# Side-chain replacements in a nanobody designed against a bacterial glycosyltransferase

The target was a glycosyltransferase family 2 protein from Glutamicibacter arilaitensis, or possibly one domain of it: MRKAVKSTMTLIPGRISVVIPAYNQEAYICDALSSLVRQKLGRWELEVLVVDDASDDQTAALVRSYQDQLPGLKLISLTENAGVSAARNAGLEQATGEYFTFLDPDDWYSPSTWKRWPNP

The starting binder was a 122-residue nanobody: QVQLQESGGGLVQAGGSLRLSCAKSGRSRYTYDMGWFRQAPGKEREFVAAIFWDSGRANYADSVKGRFTILRDKGMNTAYLQMNSLEPEDTAVYYCAAGLWLLSSERDYNFWGQGTQVTVSS

A model of the two together, with the target as the first chain:
Amino acid sequence: MRKAVKSTMTLIPGRISVVIPAYNQEAYICDALSSLVRQKLGRWELEVLVVDDASDDQTAALVRSYQDQLPGLKLISLTENAGVSAARNAGLEQATGEYFTFLDPDDWYSPSTWKRWPNP
Amino acid sequence: QVQLQESGGGLVQAGGSLRLSCAKSGRSRYTYDMGWFRQAPGKEREFVAAIFWDSGRANYADSVKGRFTILRDKGMNTAYLQMNSLEPEDTAVYYCAAGLWLLSSERDYNFWGQGTQVTVSS
Repeated sequence: MRKAVKSTMTLIPGRISVVIPAYNQEAYICDALSSLVRQKLGRWELEVLVVDDASDDQTAALVRSYQDQLPGLKLISLTENAGVSAARNAGLEQATGEYFTFLDPDDWYSPSTWKRWPNP
Repeated sequence: QVQLQESGGGLVQAGGSLRLSCAKSGRSRYTYDMGWFRQAPGKEREFVAAIFWDSGRANYADSVKGRFTILRDKGMNTAYLQMNSLEPEDTAVYYCAAGLWLLSSERDYNFWGQGTQVTVSS
């Protein structure tokens, strides 16, 4: 997990931005998002940014179905497939958290992952 | 760069109907969802409705559910707000907005129109 650095911008203390690049990940995206719903955050606040890299399956619709369970969830849709590096960069451009991390859709976290972070 | 141009505002009697239009122009590598906000004199700007650009699924503020319908025409690159059963409390400047994600907060929208006045007389 990395501390965010952006020129002239004020980053939000105590917020972690989770950037999830996704392309045709309907098989995995719900598990990844559900793992974030289950996170025990302590004093941390999550901003979850899924970058949909022009998927042609149900990836985007499944992400949108999590809107009520993840209040900090944001979906960024690209108009054409640009690859994982471009999707990650698009997510970082929109991230506002003091810290950020990447989560691949076929990966996910245990419920206590963020309890080990220092308090903000 | 994305630009939004609103039209269709005006004066209408209570119980009447009005349709607002918002034309989106300019290039972007992002697909934007579209929304409408409004601001009455002396009040904060508030969410009215938003639409997912790809699916056409819409969300509404409780105060307008059943009376307002947000629509989009992908071919014309235009969003609409059909306002029926208008009440004096609907009087406001209505703003079109485009954003990368569909939320009810104005902070989540990247581009804004200039606003169009809707006045509902009693």

Residues are numbered sequentially along each chain, not by an antibody scheme. The site on the target comprised a strand from Lys74 to Leu78, the loop residue Thr79, and the helical residues Arg64, Ala90, Glu93 and Gln94. All structures and binding effects described here were predicted by computer, not measured.

Each variant was made from the template, meaning the best design up to that point. Replacements were always in the nanobody's binding loops, CDR1 to CDR3.

## CDR1 and CDR2 around target Arg64 and Glu93

The first variant had glutamine in place of Phe52, which rested against target Arg64, and tyrosine in place of Arg57, which had no stable contact. The pair was predicted to be helpful and entered the template. Gln52 still lay against the arginine and now also hydrogen-bonded to it. That bond or the removal of a positive charge may have contributed, but the replacements were not tested separately.

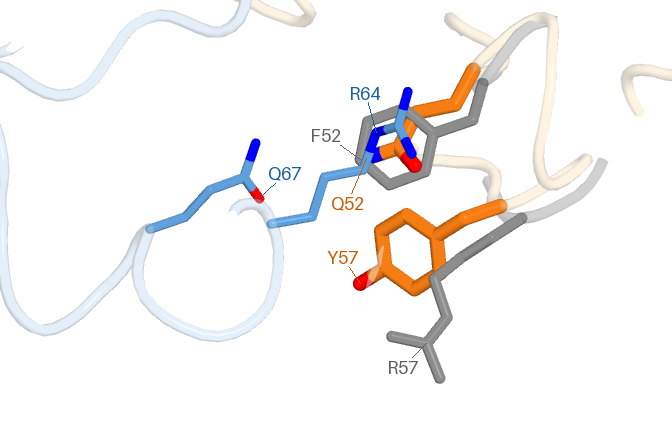
Glutamine in place of Phe52 and tyrosine in place of Arg57, with old side chains gray, new ones orange, and target Arg64 and Gln67 blue. Each close-up shows one of several predicted models, with close polar atoms joined by dashes; the description keeps to bonds found in a majority of the models.

Next came lysine in place of Arg29, proline in place of Asp33 and aspartate in place of Ser55. Arg29 made backbone hydrogen bonds with target Thr79 and a salt bridge with target Glu93. Neither Asp33 nor Ser55 had a stable contact, although Asp33 had paired with target Arg64 in the starting design. This variant, predicted to be helpful, became the template. Lys29 preserved the contacts of Arg29, and Pro33 made no lasting ones. Target Arg64 changed partners, leaving the binder's Gln52 and Asp54 to form a salt bridge with Asp55 and lie against Tyr57. This arrangement plausibly suited the arginine's charged, flat end, though no single replacement could be credited.

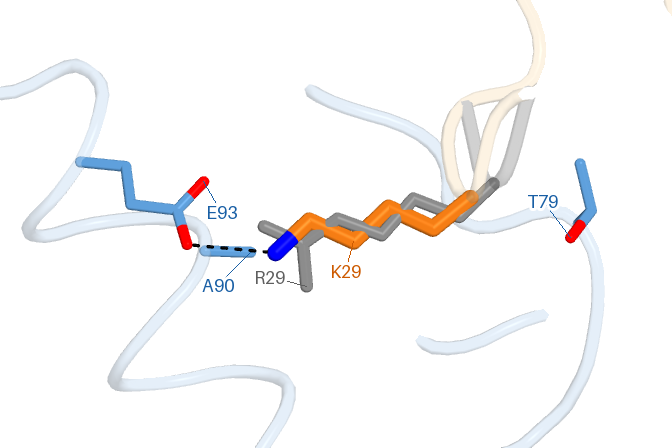
Lysine in place of Arg29, with target Thr79, Ala90 and Glu93.

## CDR1 and CDR3 between the strand and the helices

Aspartate in place of Tyr30 was combined with arginine in place of Leu103. Tyr30 lay against target Ile76 and Leu78 and hydrogen-bonded to target Glu93 and Gln94, while Leu103 only grazed target Gln67. The combination was predicted to be very harmful, and no reliable binding geometry emerged. Aspartate probably suited neither the hydrophobic patch nor the nearby glutamate, but the arginine may have shared the blame.

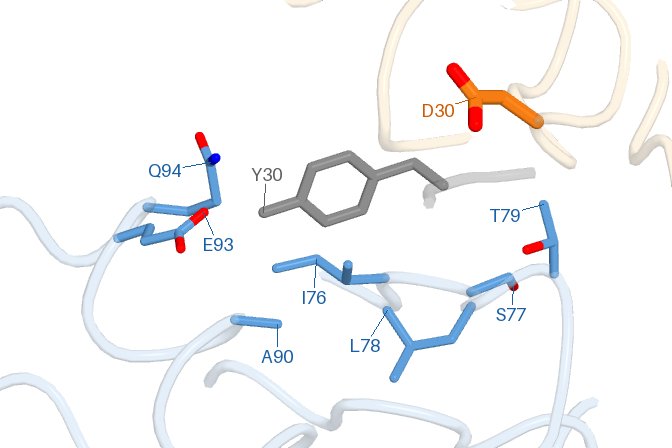
Aspartate in place of Tyr30, overlaid on the template's pose near target Ile76, Leu78, Glu93 and Gln94.

Serine in place of Leu103 altered only the residue that grazed target Gln67. It was predicted to be very helpful and was carried forward. Ser103 had no stable contact, and the binder's Tyr30 lost its hydrogen bond to target Gln94, so the contacts did not explain the gain.

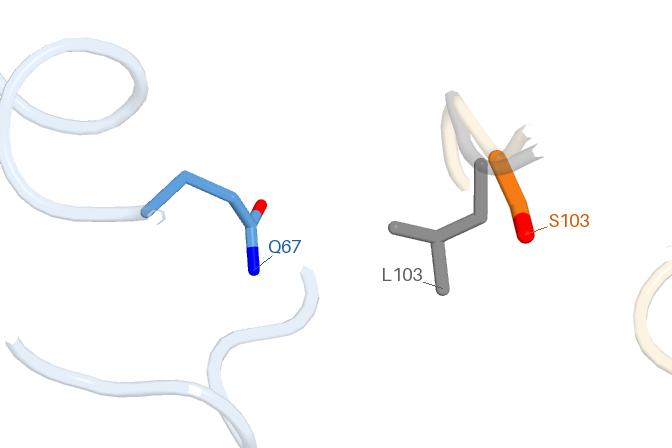
Serine in place of Leu103, beside target Gln67.

The new template then received tryptophan in place of Leu100, which sat against target Gln94, and phenylalanine in place of Leu102, which brushed target Arg64. The predicted effect was very harmful. Trp100 still met Gln94, whereas Phe102 found no steady partner. The binder's Tyr30 and Trp101 gained contact with target Ala90 and Gln94, respectively, but its Asp54 came close to target Asp52. The larger rings may have shifted the binder and brought these like charges together.

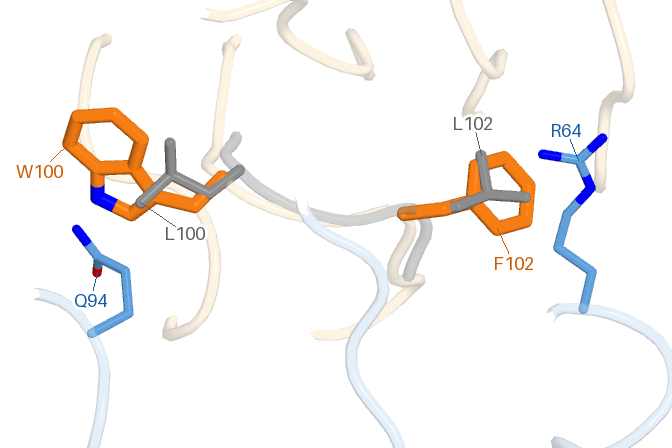
Tryptophan in place of Leu100 and phenylalanine in place of Leu102, with target Arg64 and Gln94.

## CDR1 along the target strand

Another variant had histidine in place of both Ser28 and Thr31. Ser28 lightly touched target Thr79, and Thr31 lay against target Ser77, their backbones joined by a hydrogen bond. Together the histidines were predicted to be very harmful. His28 gained a backbone hydrogen bond to target Thr79, and His31 reached the same residue while keeping the old contacts. However, the binder's Lys29 and Tyr30 both let go of target Glu93, a loss that may have outweighed the additions.

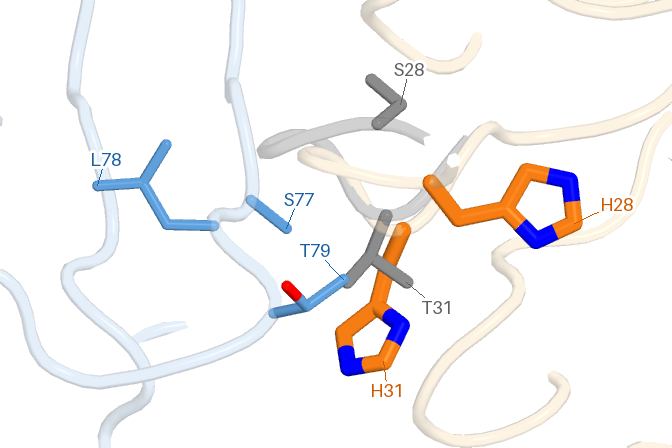
Histidine in place of Ser28 and Thr31, with target Ser77, Leu78 and Thr79.

Tyrosine in place of Thr31, the partner of target Ser77, was tested alone and predicted to be harmful. Tyr31 kept the backbone bond and extended to target Thr79, while the binder's Asp54 again approached target Asp52. A bulky ring probably fitted less easily where the backbones paired.

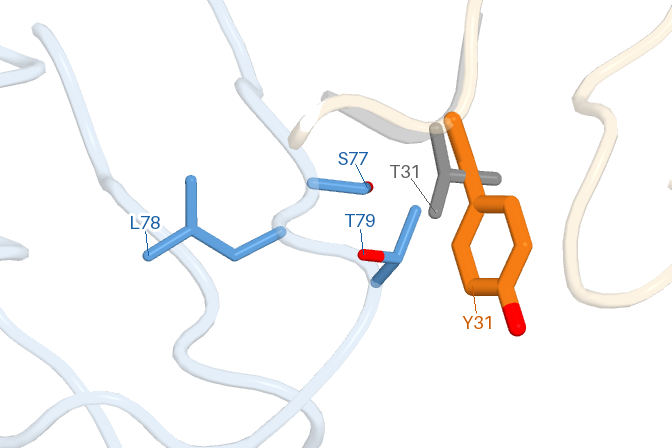
Tyrosine in place of Thr31, with target Ser77, Leu78 and Thr79.

## Aromatic and charged contacts across the site

One variant combined proline in place of Tyr30, tryptophan in place of Asp55 and tyrosine in place of Trp101. On the target, Tyr30 had engaged Ile76, Leu78 and Glu93, Asp55 had paired with Arg64, and Trp101 had covered Lys74 and Ile76. The set was predicted to be very harmful, and the binder could not be placed with confidence. Proline may have distorted CDR1 as well as removing its ring contacts, but with every loop altered the cause remained open.

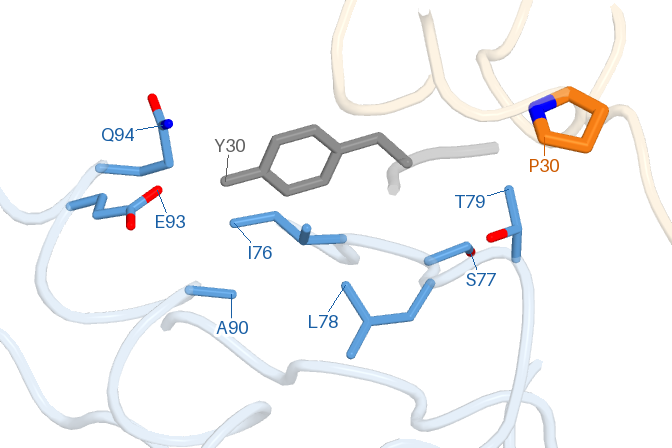
Proline in place of Tyr30, overlaid on the template's pose near target Ile76, Leu78 and Glu93.

Aspartate in place of Tyr57 exchanged the ring lying against target Arg64 for a negative charge. This was predicted to be very harmful. Asp57 did form a salt bridge with the arginine, but the binder's Asp54 drew near target Asp52. With Asp54 and Asp55 already in the loop, an aromatic surface was probably worth more than another acid.

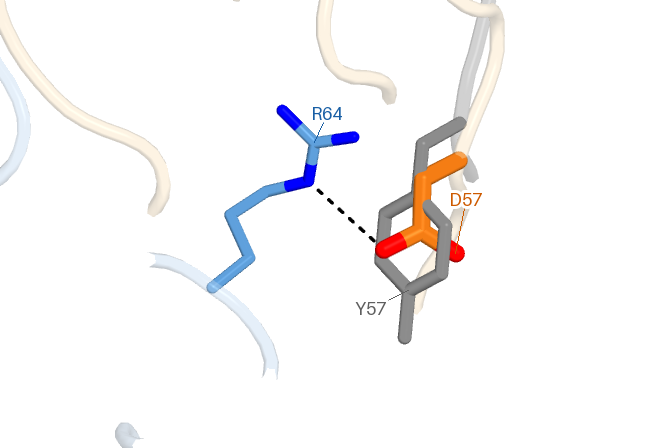
Aspartate in place of Tyr57, beside target Arg64.

The following variant carried phenylalanine in place of Lys29, asparagine in place of Gln52 and serine in place of Tyr57. In the template, Lys29 bonded with target Thr79 and Glu93, Gln52 now hydrogen-bonded to target Ser77, and Tyr57 flanked target Arg64. These replacements were predicted to be very harmful and yielded no dependable model of the complex. Removing a charge, shortening a polar side chain and deleting a ring may each have contributed.

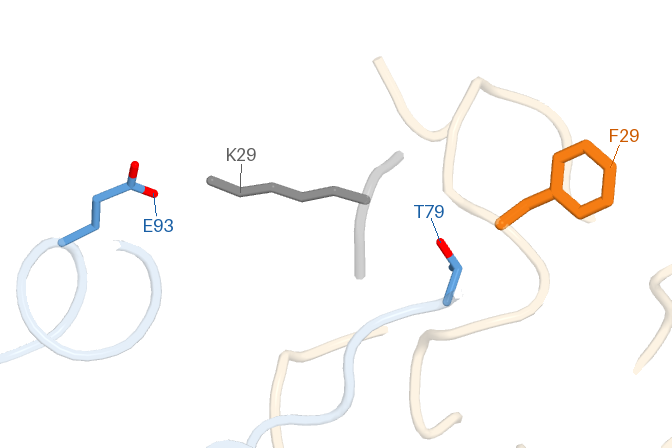
Phenylalanine in place of Lys29, overlaid on the template's pose near target Thr79 and Glu93.

## The strand and its flanking salt bridges

Isoleucine in place of Thr31 kept a branched side chain against target Ser77 but removed the hydroxyl. The replacement was predicted to be harmful. Ile31 retained the backbone bond and also touched target Leu78 and Thr79. As with histidine and tyrosine, wider contact brought no benefit, suggesting that the small, polar threonine fitted this position better.

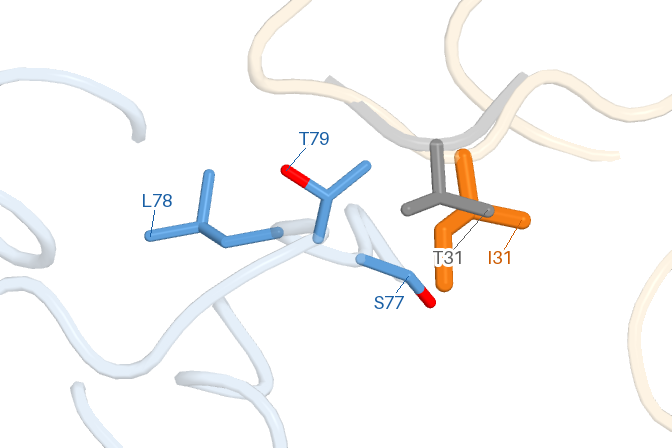
Isoleucine in place of Thr31, with target Ser77, Leu78 and Thr79.

Glycine in place of Asp55, the salt-bridge partner of target Arg64, had a harmful predicted effect. Gly55 made no stable contact. The binder's Trp53 engaged target Ser77, which Thr31 no longer rested against, and its Lys29 and Tyr30 lost their bonds to target Glu93. Losing the charge, or gaining flexibility, apparently let the binder settle differently.

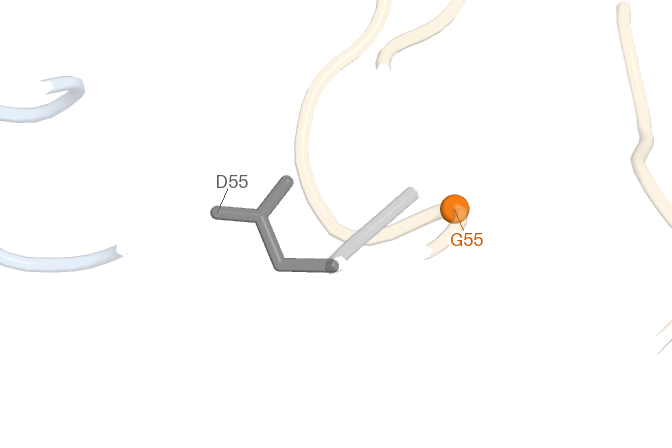
Glycine in place of Asp55, with the template overlaid on the variant's pose.

Threonine in place of Lys29 was paired with methionine in place of Leu100. The lysine had bonded with target Thr79 and Glu93, and the leucine had touched target Gln94. The pair was predicted to be harmful. Thr29 kept the backbone bonds and Met100 kept the leucine's contact, leaving the lost salt bridge to target Glu93 as the likeliest, though unproven, cause.

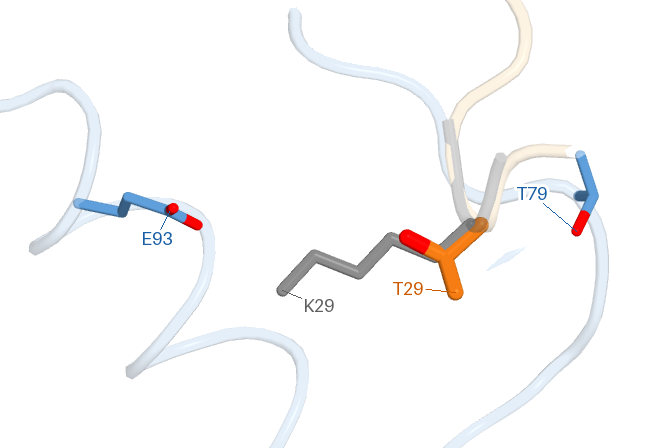
Threonine in place of Lys29, with target Thr79 and Glu93.

A further variant had glycine in place of Ser28, which skimmed target Thr79, and serine in place of Asp55, which paired with target Arg64. It was predicted to be harmful. Gly28 remained in marginal contact, and Ser55 only brushed the arginine. As with glycine at position 55, the missing salt bridge offered a plausible explanation.

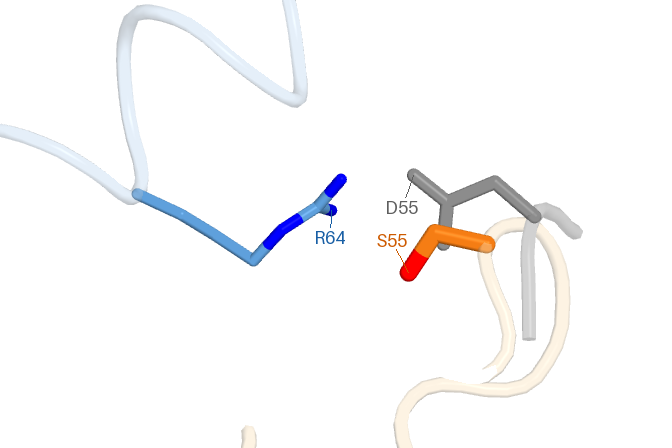
Serine in place of Asp55, beside target Arg64.

Leucine in place of Tyr30, serine in place of Asp55 and isoleucine in place of Leu100 were tested together. On the target, Tyr30 had contacted Ile76, Leu78 and Glu93, Asp55 had engaged Arg64, and Leu100 had met Gln94. The predicted effect was very harmful, and the binder's position was left uncertain. Leucine, although hydrophobic, lacks tyrosine's ring and hydroxyl, and their loss may have compounded that of the charge at position 55.

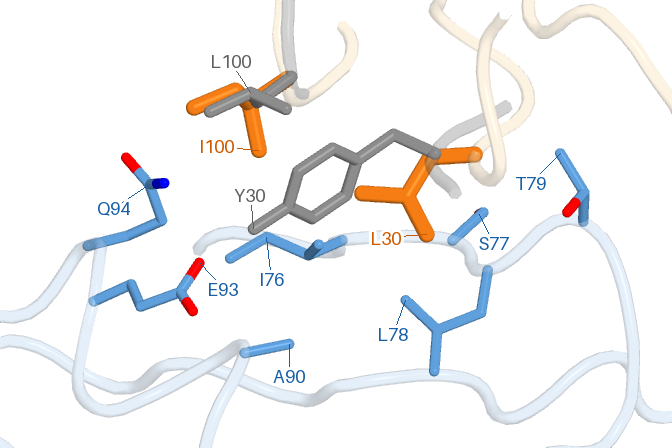
Leucine in place of Tyr30 and isoleucine in place of Leu100, overlaid on the template's pose near target Ile76, Leu78, Glu93 and Gln94.

## The interface as a whole

The best design was the template carrying Lys29, Pro33, Gln52, Asp55, Tyr57 and Ser103: QVQLQESGGGLVQAGGSLRLSCAKSGRSKYTYPMGWFRQAPGKEREFVAAIQWDDGYANYADSVKGRFTILRDKGMNTAYLQMNSLEPEDTAVYYCAAGLWLSSSERDYNFWGQGTQVTVSS

It was predicted to be far better than the starting nanobody, and its interface was modelled with confidence.

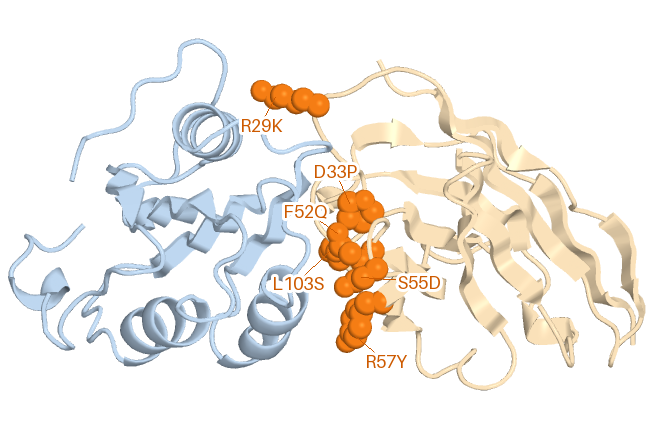
The final complex, with the target pale blue, the binder pale orange and the side chains that differ from the start as orange spheres.

The predictions favored a CDR1 whose backbone paired with target Ser77 and Thr79. Its preferred side chains were a positive one at position 29 for target Glu93, tyrosine at 30 for target Ile76, Leu78 and Glu93, and a compact threonine at 31. Every variant lacking Tyr30 lost a reliable binding geometry, although each also carried other replacements.

In CDR2, the predictions favored aspartate at 55 and tyrosine at 57 around target Arg64, with glutamine at 52 bonding to target Ser77. In CDR3, the favored design had leucine at 100 against target Gln94, tryptophan at 101 over target Lys74 and Ile76, and a small, polar serine at 103.

The predictions argued against giving up either salt bridge, enlarging position 31, putting an acid at 57, or placing large rings at both 100 and 102. Additional contacts alone were no sign of a better design.